The binder covered an exposed strand of translocon-associated protein subunit beta from Attini, together with the strands and loops beside it. This surface mixed hydrophobic patches with polar and charged side chains. All structures and all changes in binding described here were calculated rather than measured.

Target sequence: MKWHILFIALTVLCATIYAEEEEEAARLLVSKQILNKYLVENMDIVIKYTIYNTGNVAALEVEITDNSFHPDHFTHVSGELNARIDRVPPYTNVSHTVVVRPRKFGYFNFTSAEVLYRRKEDAPRLQVAVSSEPGEGLIVAYRDYDKQFSSHVSYKIDIAEKRE

Starting binder sequence: MSKKFESPEEFKEEIEKKLKEALKEIFGDNLEGIEVEIEGEEVEIDGNDFAVFVKIIKDGEELEVNILASKSSAELFAEILKRRLR

Computed backbone of the complex, before any changes:
């Protein structure tokens, strides 16, 4: 009687230990964020891409491509818009930063980037992840930003002139 | 103005729509030998709460496209299909 219960319990324990099966692949999800609170014409905009590997294997040959910052609208300052990352370990994330400067003021819609990766060693084909979008942002005209700074300077000068 | 999807189901439906449009553009009405699987998953990634995983199998070759929900990610997905399925 009691020995049947012990045998069943031991068999169930062994079965649960062997329940794990083949799911050996990387799987990337990617975010794209604008880190600045305020965007100003001709000033740096910091873009951060974060690559999350939700899989149980490292992602290999990872390549970020962002073609959304056209030269007519942006000056490239630093970081690669086509960047390679050799490896993203399982269950972790890595980040990449790019800096650009907008040539024009006004509303701009910041869109997604594309990421290619190999889901495991010797996989014959690259897989794809599409990033989130930062969304629409207002780029303030440099003249308006400079006027705010210049107004502070003008006030100090006016006070000094009245002392004569 | 930025347009966001109201629900995970709405985003998944948009991805399905773009997938069908792209397959028709690439292969016409002859979709012989093409298998498609679409999965949605709730996530918590930098303010994004939904992802879609599209798996396309043609002639034994598998392409998976992982899409973190946004309007431009759905639009870019269609362009990716046109580049990768040819």
């Amino acid at each position: 009687m009691k020995w049947h219960i012990l045998f069943i319990a031991l068999t169930v324990l062994c079965a649960t230990i062997y329940a794990e099966e083949e799911e050996e692949a990387a799987r990337l999800l990617v975010s794209k964020q604008i880190l600045n609170k305020y965007l100003v014409e001709n000033m740096d905009i910091v873009i951060k891409y974060t690559i999350y590997n939700t899989g149980n294997v490292a992602a290999l040959e990872v390549e970020i491509t962002d073609n959304s910052f056209h030269p007519d609208h942006f000056t490239h300052v630093s970081g690669e818009l086509n960047a390679r990352i050799d490896r993203v370990p399982p269950y972790t994330n890595v980040s990449h930063t790019v800096v650009v400067r907008p040539r024009k003021f006004g509303y701009f819609n910041f869109t997604s980037a594309e990421v290619l990766y190999r889901r495991k060693e010797d996989a014959p084909r690259l897989q794809v992840a599409v990033s989130s979008e930062p969304g629409e942002g207002l780029i303030v005209a440099y003249r308006d930003y400079d006027k705010q700074f210049s107004s502070h300077v003008s006030y100090k000068i006016d006070i000094a002139e009245k002392r004569e | 103005m930025s347009k966001k999807f109201e629900s995970p189901e709405e985003f998944k439906e948009e991805i399905e729509k773009k997938l069908k449009e792209a397959l028709k553009e690439i292969f016409g009405d002859n979709l012989e030998g093409i298998e498609v699987e679409i999965e949605g998953e709730e996530v918590e990634i930098d303010g994004n709460d939904f992802a879609v995983f599209v798996k396309i199998i043609k002639d034994g070759e598998e392409l998976e496209v992982n899409i973190l929900a946004s309007k431009s990610s759905a639009e870019l997905f269609a362009e990716i299909l046109k580049r990768r399925l040819r």

In the starting model, the binder's third strand paired with the target strand carrying Val128 and Val130. The binder's second helix lay across target residues Thr111 to Leu116, while its second strand and a nearby loop reached target Arg27, Leu29, Ser31 and Tyr52. Each mutant carried one or more swaps in the binder and was compared with the parent, the best design up to that point.

The mutant Asp46→Arg/Asn48→His/Phe53→Leu was predicted to bind far worse. In the parent, loop residue Asp46 had hydrogen-bonded to target Ser31 and Tyr52, Asn48 had grazed target Ser132, and Phe53 in the second strand had rested on target Arg27 and Leu29. No reliable pose emerged, so the loss could not be traced to a particular swap.

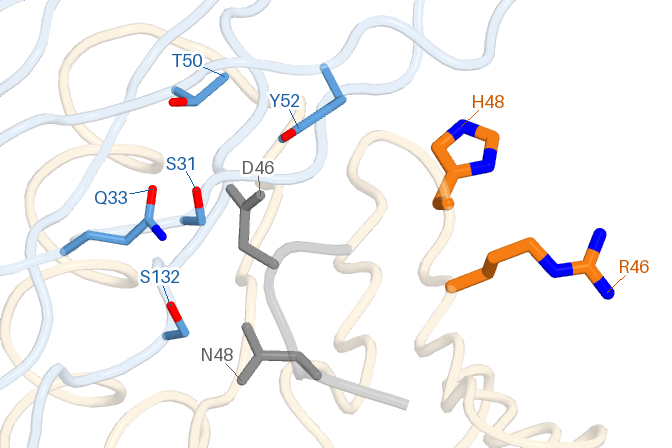
Asp46→Arg/Asn48→His overlaid on the parent's pose near target Ser31, Gln33, Tyr52 and Ser132, with old side chains gray, new ones orange and target residues blue. The close-ups each come from a single predicted structure, whose polar contacts are dashed; the text follows the consensus of the predictions, so the two can differ.

Computed binding fell sharply with Asn48→Asp/Glu64→Pro. Glu64, in the third strand, had formed a salt bridge with target Arg27 and backbone hydrogen bonds with target Gln127 and Val128. Pro64 only leaned on target Arg125, Asp48 found no lasting partner, and the pose moved. Proline lacks an amide hydrogen, so it probably disrupted the strand pairing.

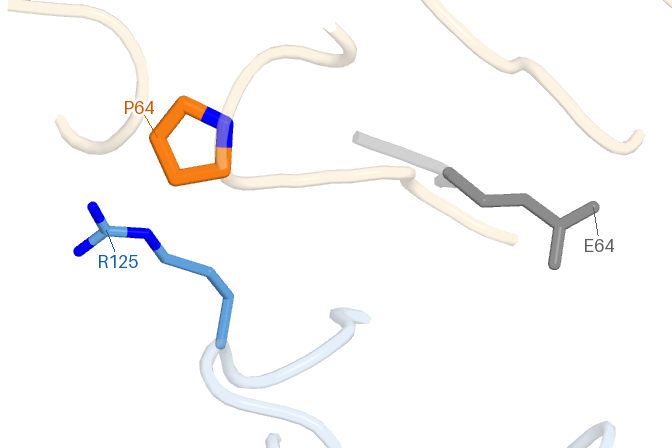
Glu64→Pro beside target Arg125, with the parent overlaid on the new pose.

Phe53→Val was expected to hurt. Valine still reached target Arg27 but no longer covered Leu29, and binder Lys55 now lay near the like charge of Arg27. The larger aromatic side chain appeared necessary to span this patch.

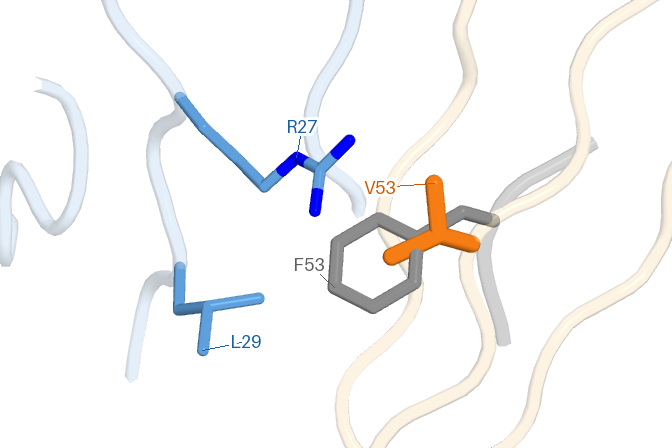
Phe53→Val beside target Arg27 and Leu29.

Leu63→Tyr/Glu64→Trp/Arg84→Leu was predicted to bind worse. In the third strand, Tyr63 settled against target Arg125, and Trp64 lay on target Arg119 and Gln127 with its backbone pairing intact. Binder Glu41 took over the salt bridge to Arg27. In the second helix, however, Leu84 gave up the arginine's salt bridge to target Glu114 and its contacts with Leu116 and Arg125, which may have outweighed the added packing.

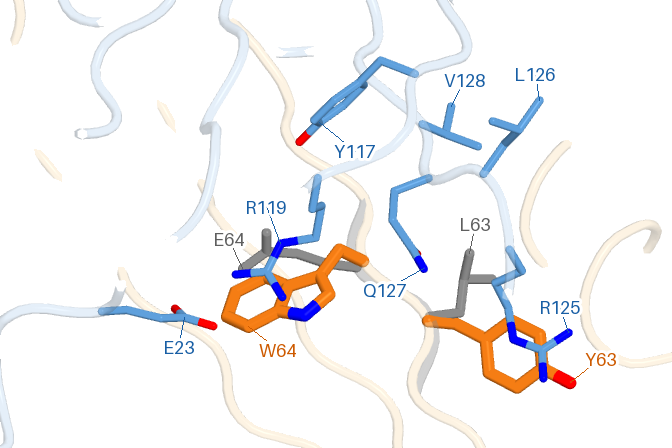
Leu63→Tyr/Glu64→Trp among target Arg119, Arg125, Gln127 and Val128.

With Glu39→Asp/Asn48→Asp/Ile67→Lys, computed binding went down. Asp39, in the first strand, lost a faint contact with target Arg27, while Asp48 gained a hydrogen bond to target Ser132. Lys67, in the third strand, stayed on target Val130 and bonded to the backbone of Ser131, but the pose shifted. A charged side chain may have suited the hydrophobic Val130 poorly.

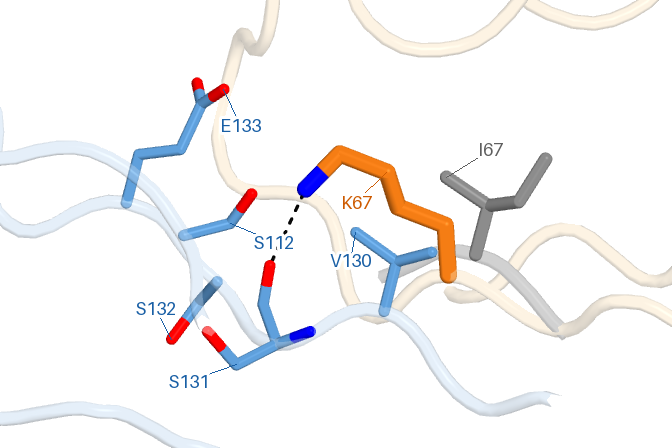
Ile67→Lys near target Val130 and Ser131.

The helix mutant Ile80→Tyr/Arg84→Val was expected to weaken binding. Tyrosine lay on target Glu114 and Val128, as isoleucine had, whereas Val84 merely brushed target Arg125. The long, positive side chain that had reached Glu114 and Leu116 was gone, a plausible source of the loss.

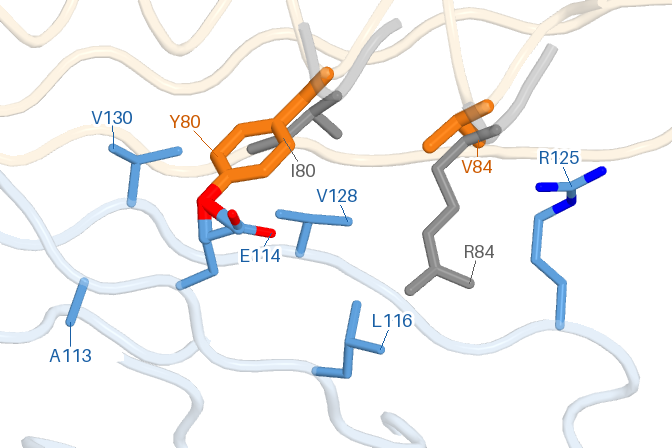
Ile80→Tyr/Arg84→Val facing target Glu114, Leu116, Arg125 and Val128.

Met1→Ser/Ile67→Leu/Lys71→Glu was predicted to bind better. Leu67 kept a hydrophobic contact with target Val130. Ser1 lost the backbone hydrogen bond that Met1 had made to target Glu136, and position 71 in the second helix only grazed target Glu133, before and after. These contacts did not explain the gain. This mutant became the parent.

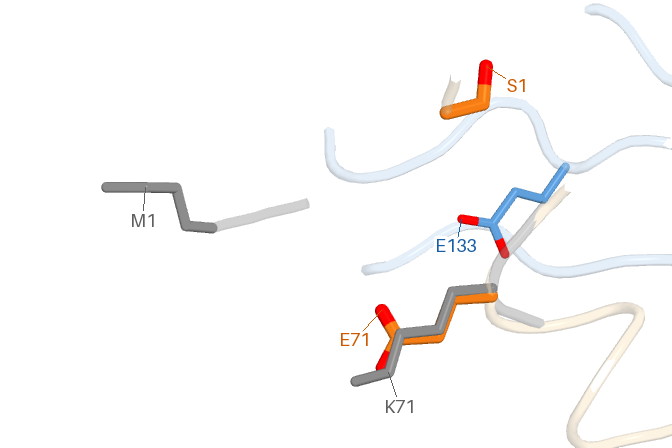
Met1→Ser/Lys71→Glu near target Glu133, with the earlier parent overlaid on the new pose.

Ile80→Thr/Arg84→Lys lowered computed binding. Thr80 hydrogen-bonded to target Glu114 and stayed on Val128. In this parent's model, Arg84 had bonded to target Arg125 and the backbone of Leu126, whereas Lys84 only rested on Val128. Keeping the positive charge was not enough, perhaps because lysine offers fewer hydrogen-bond donors or because threonine supplied less hydrophobic surface.

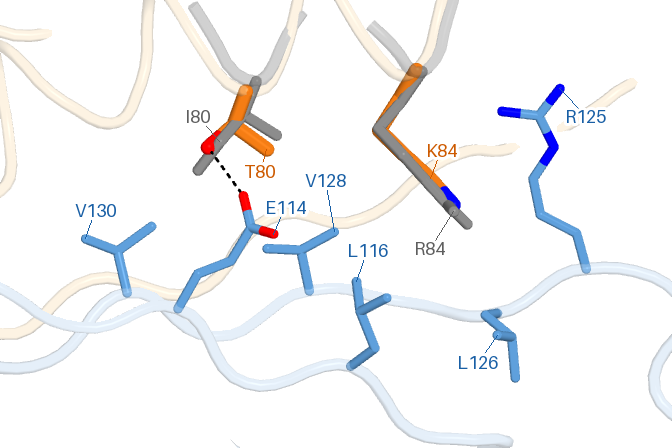
Ile80→Thr/Arg84→Lys near target Glu114, Arg125, Leu126 and Val128.

Phe53→Tyr/Ser73→Leu/Leu76→Phe was expected to hurt. Tyr53 preserved the contacts with target Arg27 and Leu29. In the second helix, Phe76 added target Ala113 to its contacts with Ser112 and Val130, and Leu73 stayed on Val130 but lost serine's backbone hydrogen bond to Ser112. Binder Ser72 also let go of target Thr111 and Ser112, suggesting that the extra bulk had displaced the start of the helix.

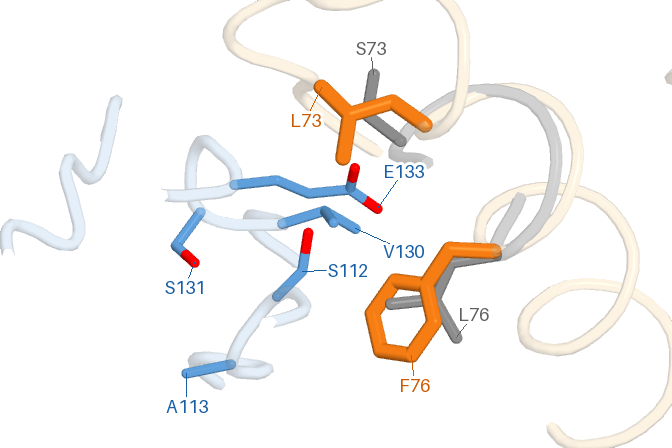
Ser73→Leu/Leu76→Phe near target Ser112, Ala113 and Val130, with the parent overlaid on the new pose.

Computed binding went up with Glu64→Asn. Asparagine kept the backbone pairing with target Gln127 and Val128, and its side chain both lay against Gln127 and hydrogen-bonded to it. The salt bridge from position 64 to target Arg27 disappeared, but binder Glu41 now paired with that arginine in place of Glu39. A short, neutral amide seemed to suit the neighbouring glutamine, and the swap was carried forward.

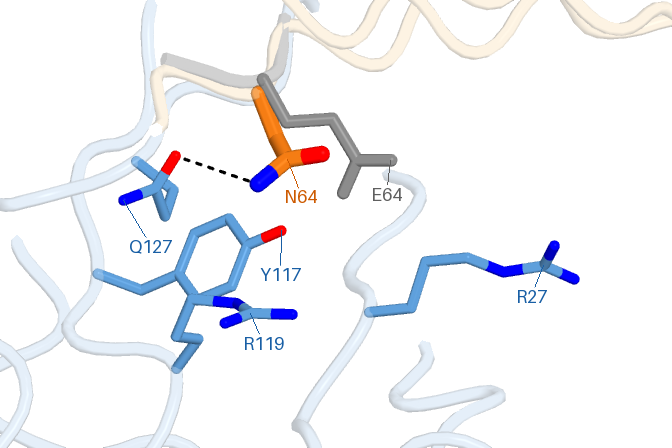
Glu64→Asn among target Arg27, Tyr117, Arg119 and Gln127.

Ser73→Leu on its own was predicted to bind worse. Leucine touched target Val130, as serine had, but binder Ser72 again lost its hold on target Thr111 and Ser112. This swap alone thus reproduced the earlier disturbance, implying that there was little room at position 73.

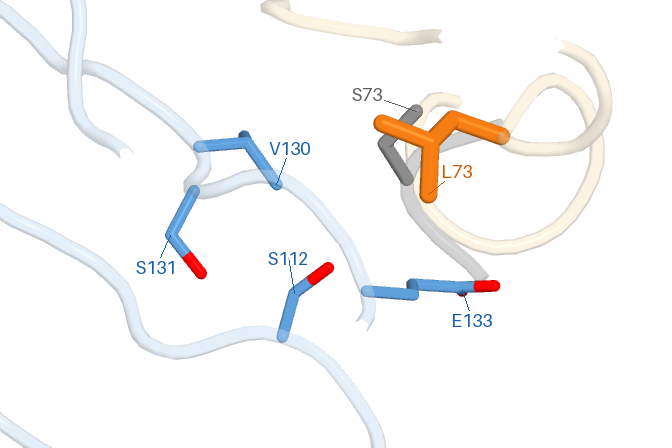
Ser73→Leu near target Ser112, Val130 and Glu133.

Lys55→Met/Glu62→Ile/Arg84→His was expected to hurt severely. The swaps removed the binder's salt bridges from Lys55 in the second strand to target Glu23, from Glu62 in the third strand to target Arg119, and from Arg84 to target Glu114. The mutant could not be placed on the target with confidence, possibly because so much charge pairing was lost at once.

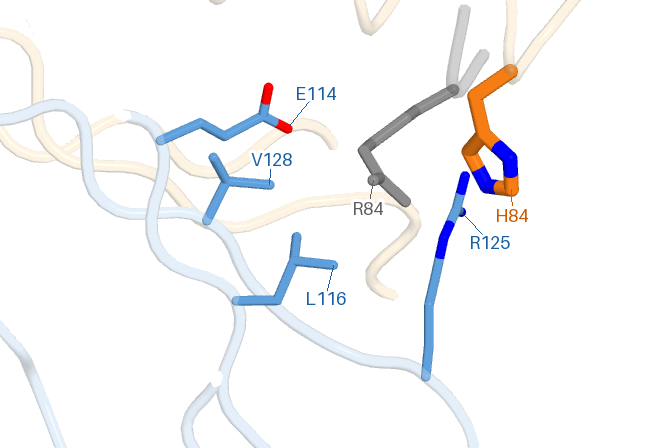
Arg84→His overlaid on the parent's pose near target Glu114, Leu116 and Arg125.

Ala69→Pro/Ser73→Ala was predicted to bind better. Loop position 69 made no persistent target contact with either side chain, and Ala73 only skimmed target Ser112, Val130, Ser131 and Glu133. Binder Leu76 gained contact with target Glu114, and Asp46 moved its hydrogen bonds from target Ser31 and Tyr52 to Gln33 and Ser132. Proline may have stiffened the loop, and alanine may have favored the helix without crowding the target, but their effects were not separated. Both were kept in the new parent.

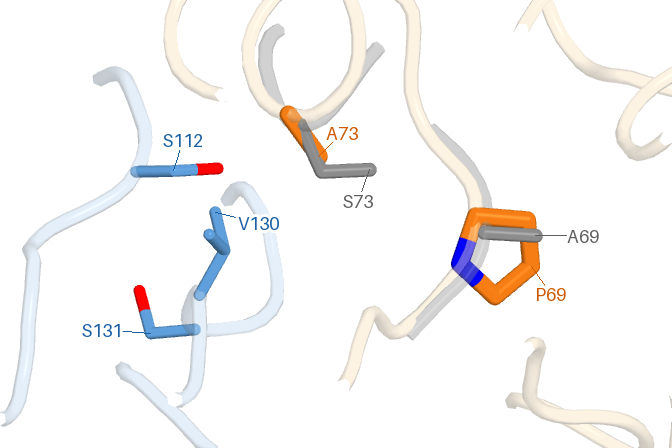
Ala69→Pro/Ser73→Ala near target Ser112, Val130 and Ser131.

Computed binding went down with Ser1→Leu/Val43→Ile/Leu67→Gln. Leu1 gained a glancing contact with target Glu136 and Gly137, and loop position 43 remained only loosely against target Leu29. Gln67 still lay on target Val130, while binder Ser70 lost its hydrogen bond to target Glu133. As with lysine, a polar side chain at 67 may have been a poor partner for the valine.

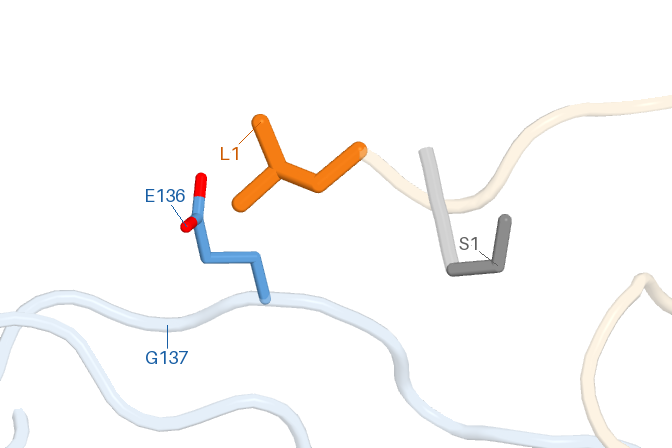
Ser1→Leu near target Glu136 and Gly137, with the parent overlaid on the new pose.

Phe53→Asp/Glu71→Asp was predicted to bind much worse. Asp71 gained a backbone hydrogen bond to target Glu133, but Asp53 left target Leu29 and scarcely reached Arg27, despite its opposite charge. Binder Ala51 also lost Leu29, and Asn66 lost its bond to the backbone of target Leu28. Together with the valine result, this suggested that the patch needed broad nonpolar cover more than a counter-charge.

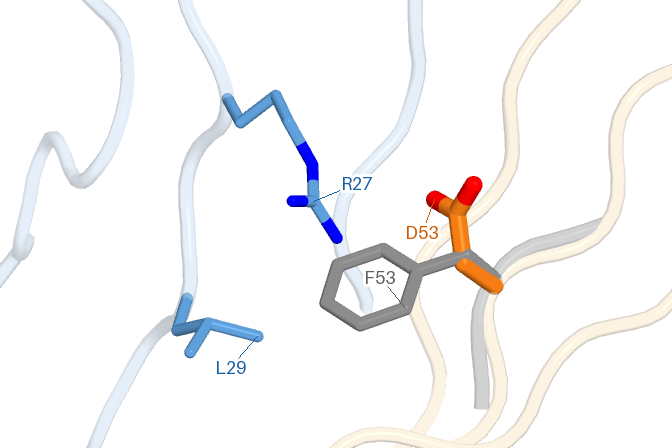
Phe53→Asp beside target Arg27 and Leu29.

Asn66→Gly/Ser70→Pro caused a large drop in computed binding. Gly66, in the third strand, kept the backbone pairing with target Val128 and Val130, but lost asparagine's hydrogen bonds to target Tyr117 and the Leu28 backbone and its contact with Ala129. Pro70 gave up the loop serine's hydrogen bond to target Glu133. The pose moved and binder Ser72 detached from target Thr111 and Ser112, so strand pairing alone seemed insufficient to hold the binder in place.

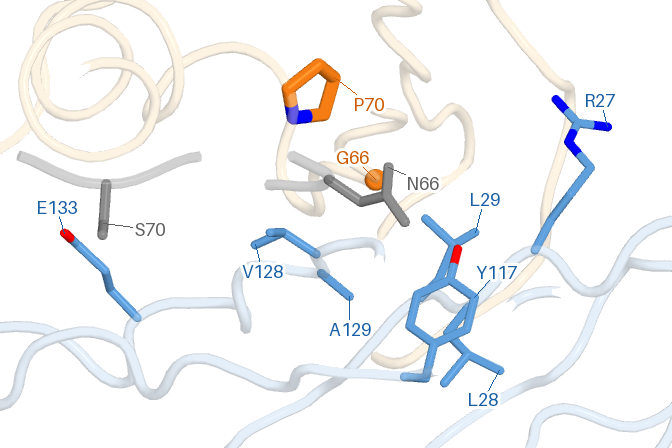
Asn66→Gly/Ser70→Pro near target Leu28, Tyr117, Ala129 and Glu133.

Ala51→Phe/Asn66→Leu/Ala73→Thr was expected to hurt. Leu66 kept the strand pairing but exchanged the hydrogen bonds to target Leu28 and Tyr117 for packing on Arg27 and Leu29. Phe51, in the second strand, touched Leu29 more weakly than alanine had, binder Phe53 lost that contact, and Thr73 rested on target Val130. Crowding around Leu29 and the lost polar bonds were both possible causes.

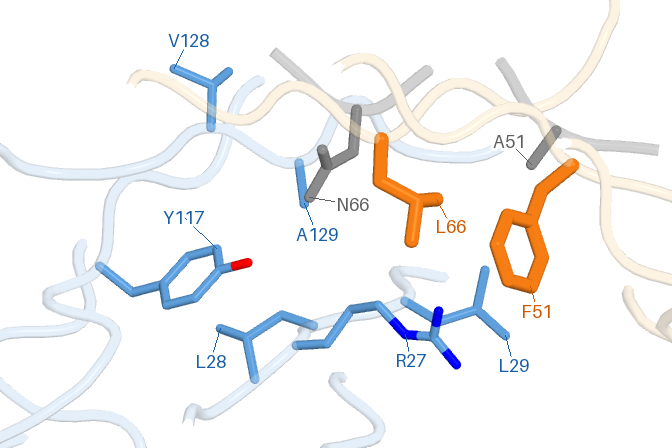
Ala51→Phe/Asn66→Leu among target Arg27, Leu28, Leu29 and Tyr117.

The best design overall carried Met1→Ser/Glu64→Asn/Ile67→Leu/Ala69→Pro/Lys71→Glu/Ser73→Ala. It was predicted to bind far better than the starting binder, and its interface was modelled with confidence.

Final binder sequence: SSKKFESPEEFKEEIEKKLKEALKEIFGDNLEGIEVEIEGEEVEIDGNDFAVFVKIIKDGEELNVNLLPSESAAELFAEILKRRLR

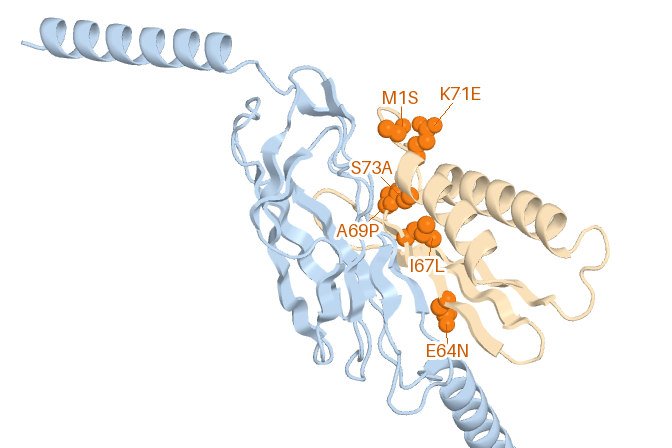
The final complex, with the target pale blue, the binder pale orange and the side chains that differ from the start as orange spheres.

Overall, the predictions favored a binder strand paired with target Val128 and Val130, with polar side chains reaching across it: Asn64 to target Gln127, and Asn66 to target Tyr117 and the Leu28 backbone. They favored an aromatic residue at binder position 53 over target Arg27 and Leu29, and aliphatic residues at 67, 76 and 80 over the target valines. A small residue at 73 was preferred, leaving Ser72 against target Thr111 and Ser112 and Ser70 against Glu133. Around the edge, the best model placed binder Asp46 by target Gln33 and Ser132, and paired binder Glu41 with Arg27, Glu62 with Arg119, and Arg83 and Arg84 with Glu114.

The clearest things to avoid were a small side chain at 53 and a bulky one at 73. Proline in the paired strand, polar residues at 67, and replacement of Asn66 or Arg84 also accompanied weaker predicted binding, though only in mutants that carried other swaps.